Antibody substitutions against ribosomal protein uL29

The target is large ribosomal subunit protein uL29 from Buchnera aphidicola.

Target sequence (residues cited without a prefix): MHNITQYDTSKQDLKKKLLELLQEQLNMRLQLASGKLKKTHIMKKIRKEIARIKTVLTDRINNT

Starting Fv (heavy chain H: and light chain L:, each numbered sequentially): VH: QVELVQSGAEVKKPGESLKISCKGSGYTFTFYYMGWVRQAPGKGLEWMGEITPFDDDTEYSPSFQGQVTISADKSISTAYLQWSSLKASDTAMYYCARKMSFLKPLDYWGQGTLVTVSS VL: DIALTQPASVSGSPGQSITISCTGTSSDVGSGNSVSWYQQHPGKAPKLMIYEYDKRDSGVSNRFSGSKSGNTASLTISGLQAEDEADYYCSSLNYYLLIDVFGGGTKLTVL

Predicted complex (target, then binder):
């Protein structure tokens, strides 16, 4: 049976999610600057999500 | 693999309380949002709200704000949908579905929990 | 208030192409949003088919494609098959209210 290292997979998933959120943050900033995005609440949610992921990644590094 | 397993069908009377569950496995539960979707018999899908189990942050559709409570117990990778007093109009299929971010699609769905409320 | 409008039903014959529309009721709906499409067979949970307007989910046939024009997203099914008979829902995030919205659904009948 092939084993999946759950901890390693979670780290790779977190890094992928972080990159996707940073790209989305850029897209939302461009939409805000162009006037297409009227509310800043979505920017706060994206920043909170990015901070959460960075905290988890930093915790894994510090526990090494 | 990713799996969302919901609690079994419920038959209730008006005025009774109810709490149904959705257990996620095969992924890091706190990393993903868990949403709830209602489908009344013969009707379409309605997004009810969602929770981020990491910090219990919730969002509700205006149609469901104050009507239900969404919660989670991250120690057992389980999200909940709860009514304090059921109405006959709450008769529906209820799905949980996860998403990576509040901007992403509902990529995995539970099998559904049928709730029937009748006298 | 934000709504996504879909036709109640569409039909087609095997081998034909059909298109299901999803139109926002506000000028901000669909602008910069991620529109997704879900397929639901009777008695089954919905299944993600298309996300970000035109990207197919893993394992979805290339007969399914999505597009966007103005405030309307479209799902096109080419080479129509009996198995495509199902209900189809579009979904989008409402940037103004920070909530998700489903369209009313479209019943596809394969004749």
């Amino acid at each position: 049976m092939h084993n999946i290292t759950q901890y390693d997979t979670s780290k790779q998933d977190l890094k992928k999610k972080l990159l996707e959120l940073l790209q989305e943050q850029l897209n939302m900033r461009l939409q805000l600057a162009s006037g297409k995005l009227k509310k800043t609440h979505i920017m706060k949610k994206i920043r909170k999500e990015i901070a959460r992921i960075k905290t988890v990644l930093t915790d894994r590094i510090n526990n090494t | 693999q990713v799996e969302l397993v919901q609690s079994g069908a419920e038959v209730k009377k008006p005025g009774e309380s109810l709490k149904i569950s959705c257990k996620g496995s095969g992924y890091t539960f706190t990393f993903y949002y868990m949403g709830w979707v209602r489908q009344a018999p013969g009707k379409g899908l309605e997004w009810m709200g969602e929770i981020t189990p990491f910090d219990d942050d919730t969002e509700y559709s205006p149609s469901f704000q104050g009507q239900v409570t969404i919660s989670a117990d991250k120690s057992i990778s389980t999200a909940y949908l709860q009514w304090s007093s059921l109405k006959a109009s709450d008769t529906a299929m209820y799905y949980c579905a996860r998403k990576m971010s509040f901007l992403k699609p509902l990529d995995y769905w539970g099998q559904g929990t049928l709730v029937t409320v009748s006298s | 208030d934000i709504a996504l409008t879909q036709p109640a039903s569409v039909s087609g014959s095997p081998g034909q192409s059909i298109t299901i529309s999803c139109t926002g009721t506000s000028s901000d709906v669909g602008s910069g949003n991620s529109v997704s499409w879900y397929q639901q067979h009777p008695g089954k949970a919905p299944k993600l088919m298309i996300y970000e307007y035109d990207k197919r989910d893993s394992g979805v046939s290339n007969r399914f494609s999505g597009s966007k024009s103005g405030n309307t997203a479209s799902l096109t099914i080419s080479g129509l098959q009996a198995e495509d008979e199902a209900d189809y829902y579009c979904s989008s995030l409402n940037y103004y209210l920070l909530i998700d919205v489903f369209g009313g659904g479209t019943k596809l009948t394969v004749l």

All structures and outcomes here are computed rather than measured, by predicting each complex and scoring its interface.

1. How does H:Y33L + H:T52L + H:L103K + L:L93K compare with the starting Fv?

Prediction: It scores below the start, which remains the parent sequence. H:Tyr33 lies against Glu49 and hydrogen-bonds to it, a bond that a leucine side chain cannot make. The mutant cannot be placed reliably on the target, however, so no substitution can be singled out.

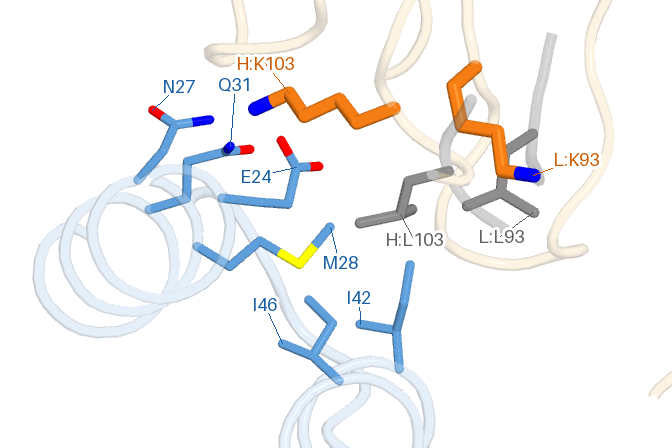
H:L103K + L:L93K near Glu24, Met28 and Ile42, with old side chains gray, new ones orange and target residues blue. Throughout, dashed lines are the polar contacts of just the one model drawn; a bond that most other predictions lack is treated as absent in the text.

2. What is the effect of H:D57E + L:G32L?

Prediction: The pair is predicted to be neutral and is not kept. Although the pose shifts, the longer H:Glu57 preserves the salt bridge to Lys48. Neither glycine nor leucine at L:32 makes a lasting contact.

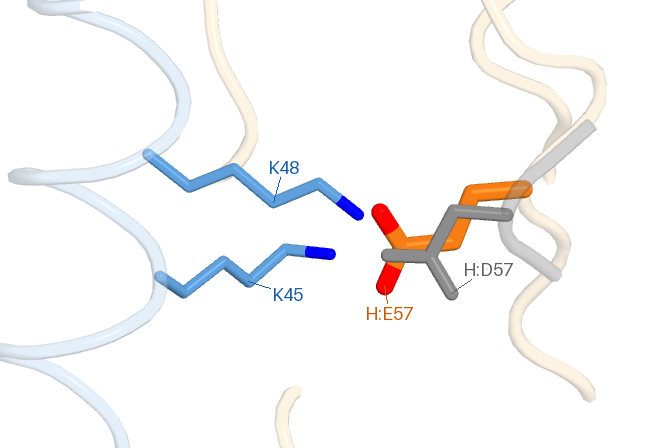
H:D57E with target Lys45 and Lys48.

3. What does L:Y96D do in CDR-L3?

Prediction: It is superior by the score and becomes the parent sequence. L:Tyr96 rests against Lys39. Aspartate keeps that contact and adds hydrogen bonds to the backbone of Lys38 and Lys39, suggesting that a short hydrogen-bond acceptor suits this basic loop better than a large ring.

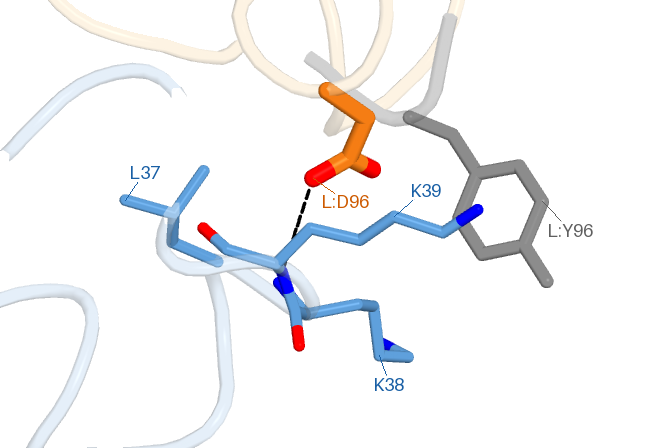
L:Y96D with target Leu37, Lys38 and Lys39.

4. How does L:Y95I + L:L97R fare?

Prediction: It is predicted to be deleterious and is dropped. L:Tyr95 hydrogen-bonds to Glu24 and covers Met28 and Ile42, while L:Leu97 has no stable contact. Losing the ring or adding a positive charge could be responsible, but the mutant's pose is too uncertain to tell.

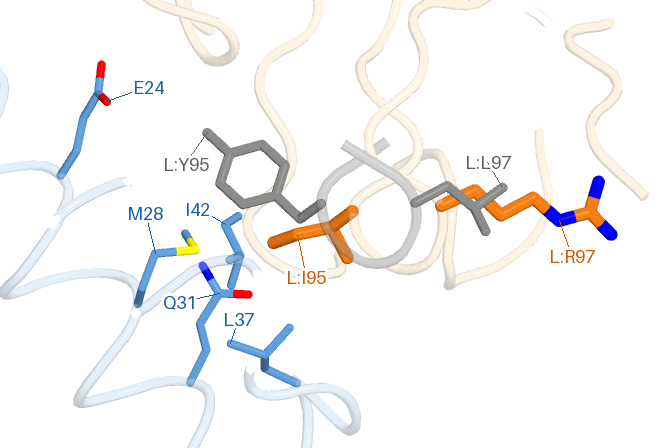
L:Y95I + L:L97R with target Glu24, Met28 and Ile42.

5. What follows from H:F31V + H:Y33W + L:D57A + L:Y95L?

Prediction: The mutant scores level with the parent sequence, which stays. In a shifted pose, H:Val31 trades Leu14 for Val56 and a backbone hydrogen bond to Lys17. H:Trp33 still bonds to Glu49 but leaves Lys45 and Arg52. L:Leu95 only grazes Leu37 and Ile42, and L:Ala57 loses a marginal contact with His2. New packing between H:Leu103 and Ile46 may help offset these losses.

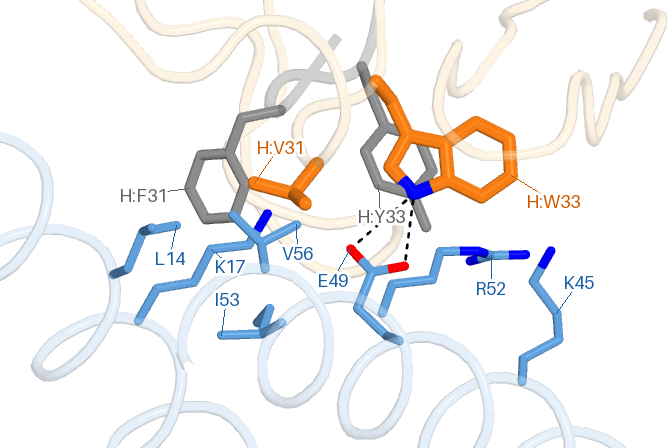
H:F31V + H:Y33W with target Leu14, Lys17, Glu49 and Val56.

6. How does H:D57W + L:Y95L compare?

Prediction: It is predicted to be harmless, but is not adopted. H:Trp57 exchanges salt bridges to Lys45, Lys48 and Arg52 for packing against His41 and Lys45. L:Leu95 keeps Met28 but loses Glu24 and Ile42. The pose shifts and H:Met100 reaches Lys16 and Glu20, which may compensate.

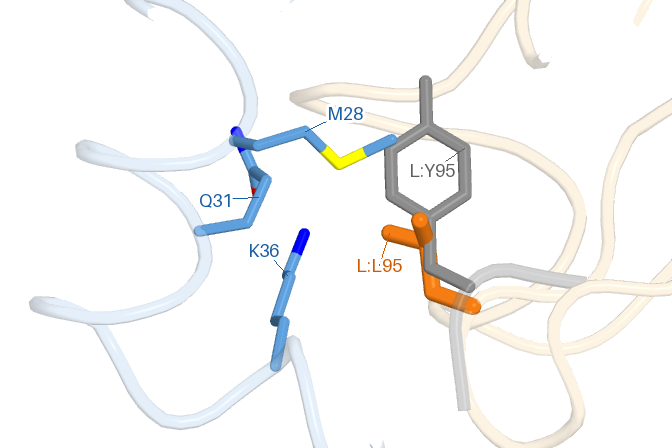
L:Y95L near Met28, Gln31 and Lys36, with the old binder laid onto the new pose.

7. What does H:T28P + H:T52I + H:M100Q + H:S101T do?

Prediction: It is predicted to be beneficial, and all four substitutions carry forward. H:Pro28 gives up a hydrogen bond to Ser10 and only brushes Tyr7 and Thr9. H:Ile52 still meets Arg52, and H:Gln100 retains both packing and a backbone hydrogen bond with Lys17. H:Thr101 sits against Lys17, which serine hardly reached, and the shifted pose brings H:Phe31 onto Arg52. Closer packing may explain the gain, though no substitution is isolated.

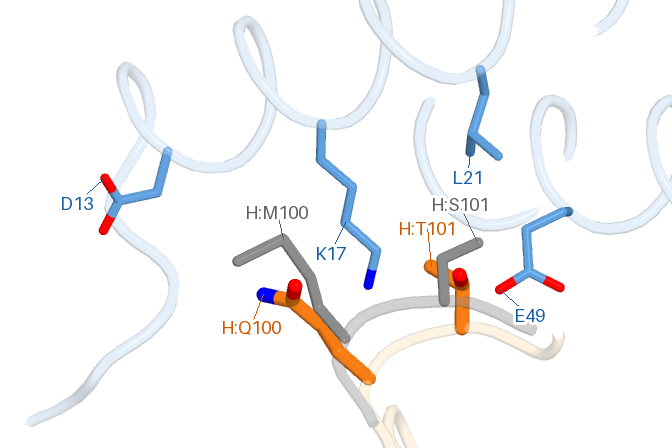
H:M100Q + H:S101T with target Lys17, Leu21 and Glu49.

8. What happens when H:F31I + H:F102V replaces two aromatic rings?

Prediction: The mutant scores above the parent sequence and replaces it. H:Ile31 keeps Lys17 and Ile53 while releasing Leu14, Arg52 and Val56. H:Val102 keeps Ile42, Lys45 and Glu49, loses Ile46 and adds a backbone hydrogen bond to Glu49. H:Leu103 gains Ile42, and L:Asp96 gains a backbone hydrogen bond with His41. The smaller side chains may together let the loops settle against the helices.

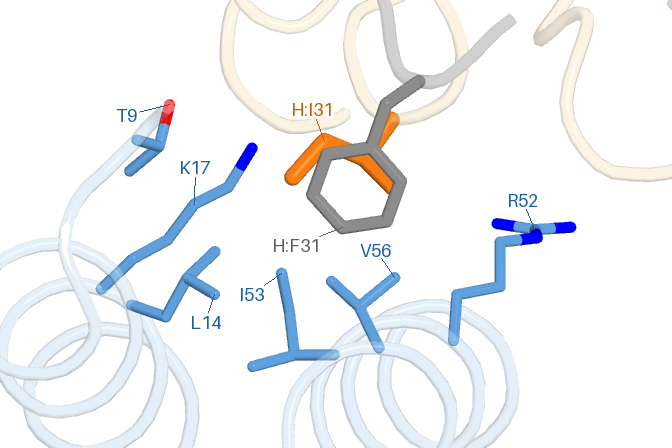
H:F31I with target Leu14, Lys17, Ile53 and Val56.

9. How does H:I31V + H:Y33W + L:Y95L + L:D96S fare?

Prediction: It is equivalent by the score and is set aside. H:Val31 stays on Ile53, adding Arg52 and a backbone hydrogen bond to Lys17, and H:Trp33 preserves the bond to Glu49. L:Leu95 keeps Leu37 but not Met28, while L:Ser96 scarcely reaches Lys39. Gains and losses appear to cancel.

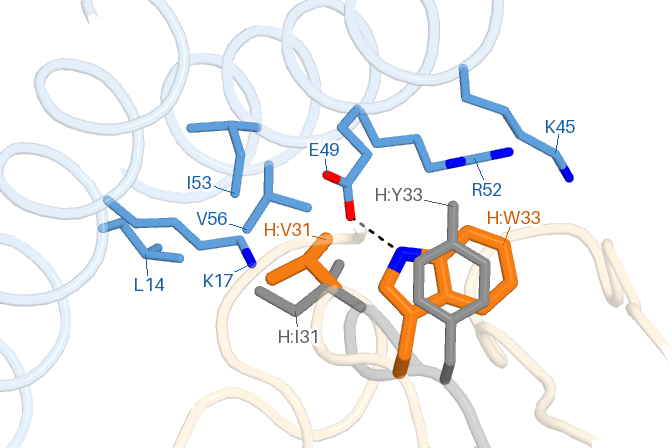
H:I31V + H:Y33W with target Lys17, Glu49, Arg52 and Ile53.

10. What is the effect of adding two acids with H:I31E + H:I52E?

Prediction: The mutant scores far below the parent sequence and is discarded. H:Glu31 makes a backbone hydrogen bond to Lys17 but loses isoleucine's packing against Lys17 and Ile53. H:Glu52 replaces packing against Arg52 with salt bridges to Lys45, Lys48 and Arg52, yet lies close to Glu49. That repulsion, the lost packing and the cost of removing water from charged groups plausibly outweigh the new bridges.

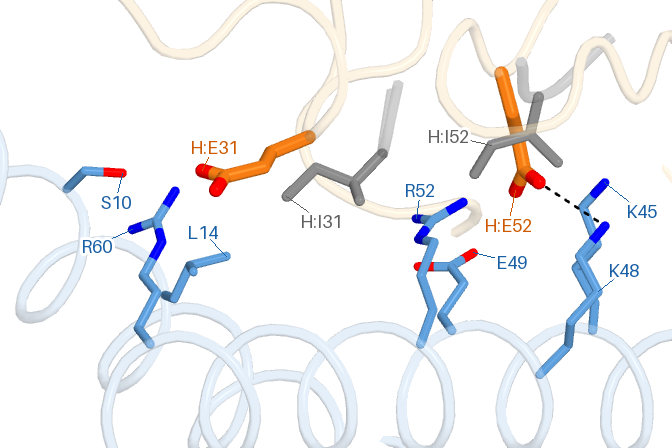
H:I31E + H:I52E with target Leu14, Lys45, Lys48, Glu49 and Arg52.

11. What does H:P28Y + L:Y95M change?

Prediction: It is predicted to be neutral, so the parent sequence stands. H:Tyr28 reaches Leu14, Val56 and Arg60 in place of Thr9, and L:Met95 meets Ile42 in place of Met28 and Leu37. Packing against Lys45 and Lys39 is lost elsewhere, perhaps cancelling any benefit.

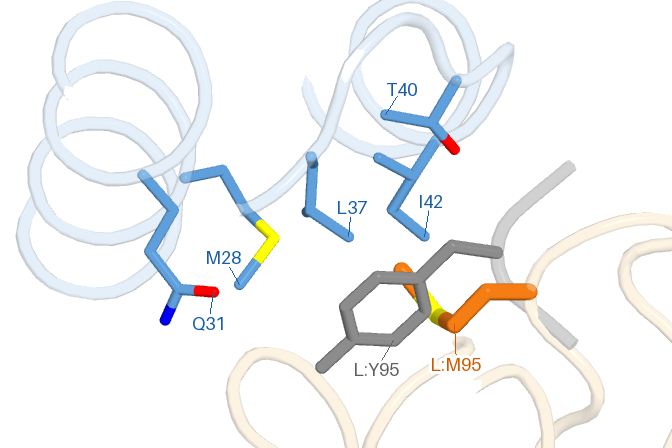
L:Y95M with target Met28, Leu37 and Ile42.

12. How does H:Y33K + H:V102Q + L:L93I + L:Y95R compare?

Prediction: It is inferior by the score and is not kept. H:Lys33 loses the hydrogen bond to Glu49 and puts a positive charge beside Lys45, a likely but unproven cause. H:Gln102 retains most of valine's contacts, and L:Ile93 loses a faint touch on Ile42. L:Arg95 keeps Met28 and trades Leu37 for a hydrogen bond to Gln31.

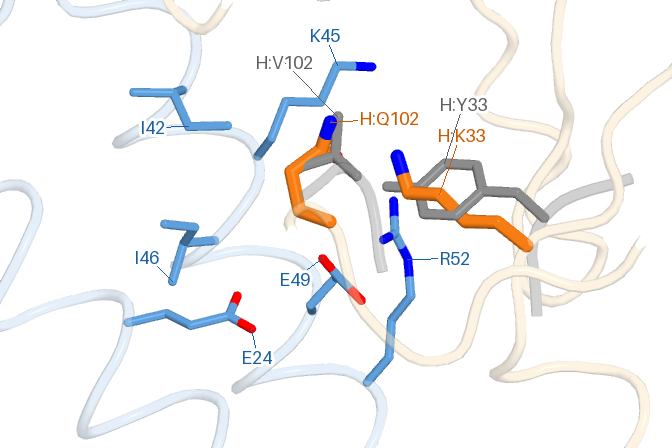
H:V102Q + H:Y33K with target Ile42, Lys45 and Glu49.

13. What follows from H:D57E + L:D96W?

Prediction: The pair is predicted to be harmful and is dropped. The contacts do not explain this: H:Glu57 keeps the bridges to Lys45, Lys48 and Arg52, and L:Trp96 keeps Lys39 and the backbone bond with His41. Mutants 2 and 3 point tentatively to the bulky ring at L:96.

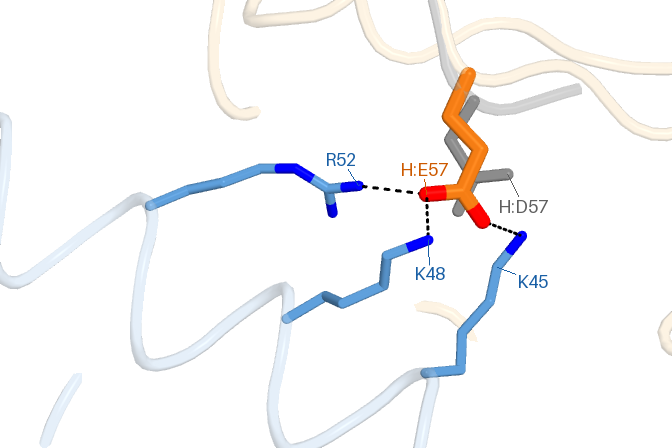
H:D57E with target Lys45, Lys48 and Arg52.

14. What does L:S31A do in CDR-L1?

Prediction: It scores about the same as the parent sequence, which is retained. Serine only skims Gln31 and Lys36, and alanine has no persistent contact, so the hydroxyl seems to contribute little.

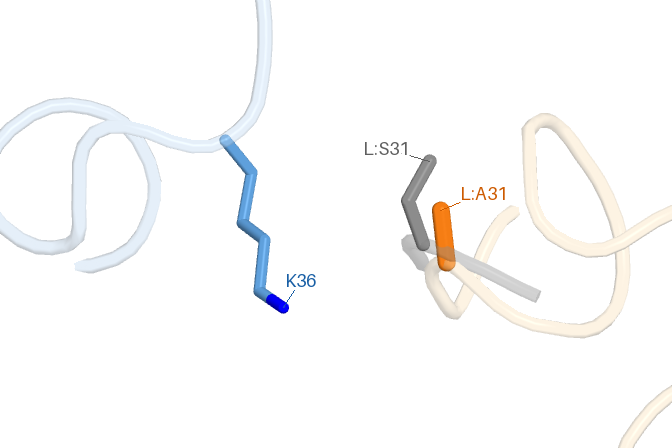
L:S31A with target Lys36.

15. How does L:G32Y + L:Y95F fare?

Prediction: It is predicted to be neutral and is not adopted. Where glycine hardly meets Gln31, L:Tyr32 covers Asn27, Met28 and Gln31 and hydrogen-bonds to Glu24 and Asn27. L:Phe95 moves from Met28 and Leu37 to Ile42, with a backbone bond to His41. The heavy chain loses some packing against Ile53 and Lys45, which may offset the larger light-chain footprint.

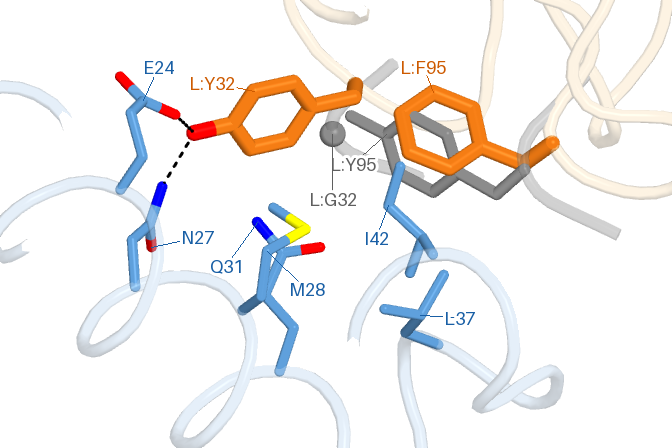
L:Y95F + L:G32Y with target Glu24, Asn27, Met28 and Ile42.

16. What is the effect of H:I31V alone?

Prediction: It is predicted to be harmless, and isoleucine stays. Valine keeps Ile53, adds Arg52 and meets Lys17 through a backbone hydrogen bond instead of packing. Either branched hydrophobic side chain appears to fit.

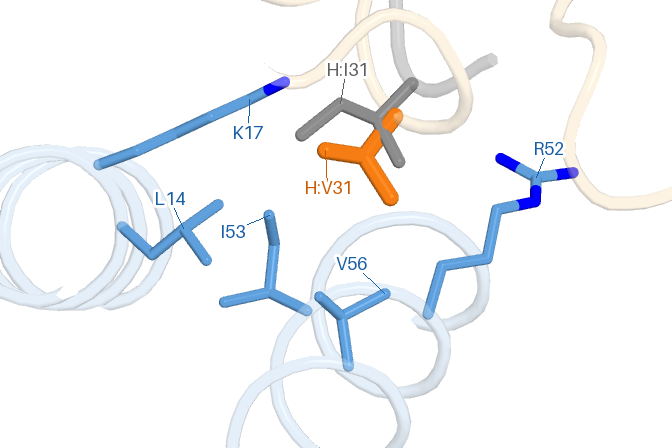
H:I31V with target Lys17, Arg52 and Ile53.

17. What happens when H:E59D shortens an acid in CDR-H2?

Prediction: The mutant ties with the parent sequence by the score and is not kept. Both acids form a salt bridge with Lys45, so their difference in length seems unimportant.

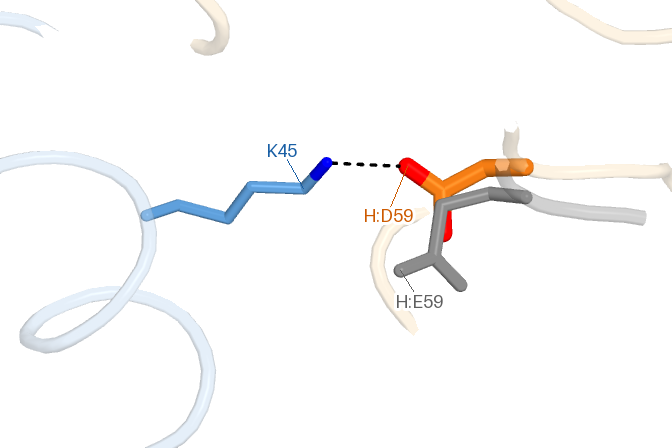
H:E59D with target Lys45.

18. How does H:T30A + H:D55W compare?

Prediction: The pair is predicted to be helpful and is kept. H:Trp55 replaces a salt bridge to Arg52 with packing against Arg52 and Ile53, and H:Ala30 brushes Thr9 where threonine had no stable contact. As the pose shifts, H:Pro28 and H:Ile31 gain Asp13, H:Ile31 trades Ile53 for Thr9, and H:Ile52 and H:Phe54 leave Arg52. The broad indole ring may suit the flat arginine group and its nonpolar neighbour, although neither substitution is tested alone.

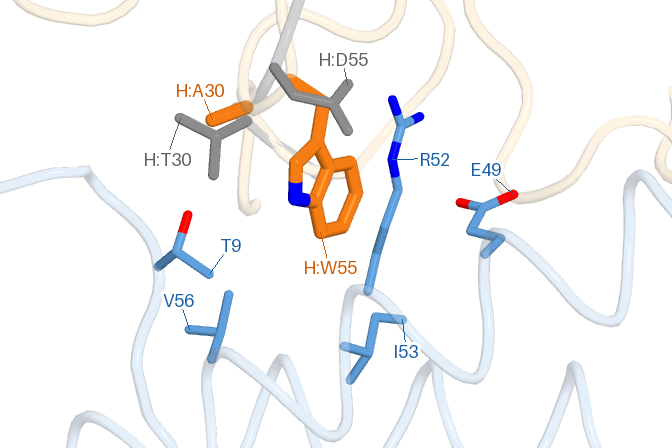
H:D55W + H:T30A near Thr9, Arg52 and Ile53, with the old binder laid onto the new pose.

Mutant 18 is the best design overall, carrying H:T28P + H:T30A + H:F31I + H:T52I + H:D55W + H:M100Q + H:S101T + H:F102V + L:Y96D. It scores far above the start, and its interface is predicted with moderate confidence.

Final Fv: VH: QVELVQSGAEVKKPGESLKISCKGSGYPFAIYYMGWVRQAPGKGLEWMGEIIPFWDDTEYSPSFQGQVTISADKSISTAYLQWSSLKASDTAMYYCARKQTVLKPLDYWGQGTLVTVSS VL: DIALTQPASVSGSPGQSITISCTGTSSDVGSGNSVSWYQQHPGKAPKLMIYEYDKRDSGVSNRFSGSKSGNTASLTISGLQAEDEADYYCSSLNYDLLIDVFGGGTKLTVL

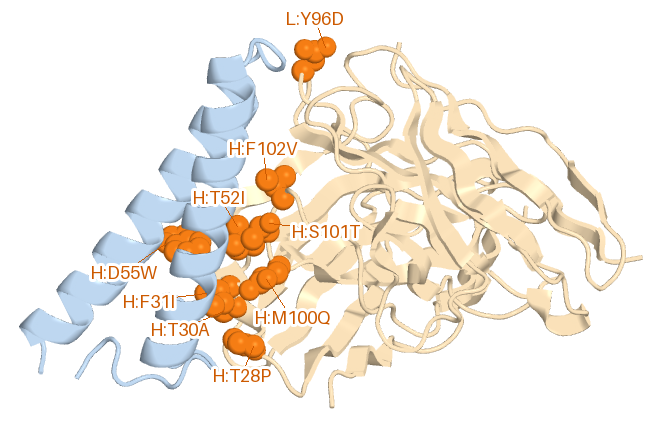
The final complex, with the target pale blue, the binder pale orange and side chains that differ from the start as orange spheres.

Against this target, the predictions favor nonpolar packing along the helices, supported by well-placed polar groups. On the heavy chain, that means isoleucine or valine at H:31 beside Lys17, an aromatic hydrogen-bond donor at H:33 for Glu49, and rings at H:54 and H:55 over Val56, Arg52 and Ile53. H:Asp57 pairs with Lys48 and Arg52, though it appears replaceable, and H:Lys104 pairs with Glu20 and Glu24. In CDR-H3, H:Gln100 bonds to Lys17 through the backbone, while H:Thr101 and H:Leu103, flanking a compact H:Val102, cover Leu21, Glu24, Ile42 and Ile46.

On the light chain, the predictions favor a short acid at L:96 beside Lys39 and hydrophobic side chains at L:93, L:95 and L:98 around Ile42. They disfavor mutants with acids at H:31 and H:52, leucine or lysine at H:33, isoleucine or arginine at L:95, or tryptophan at L:96, although each of these is seen only in combination. Extra salt bridges or a wider footprint do not by themselves ensure stronger predicted binding.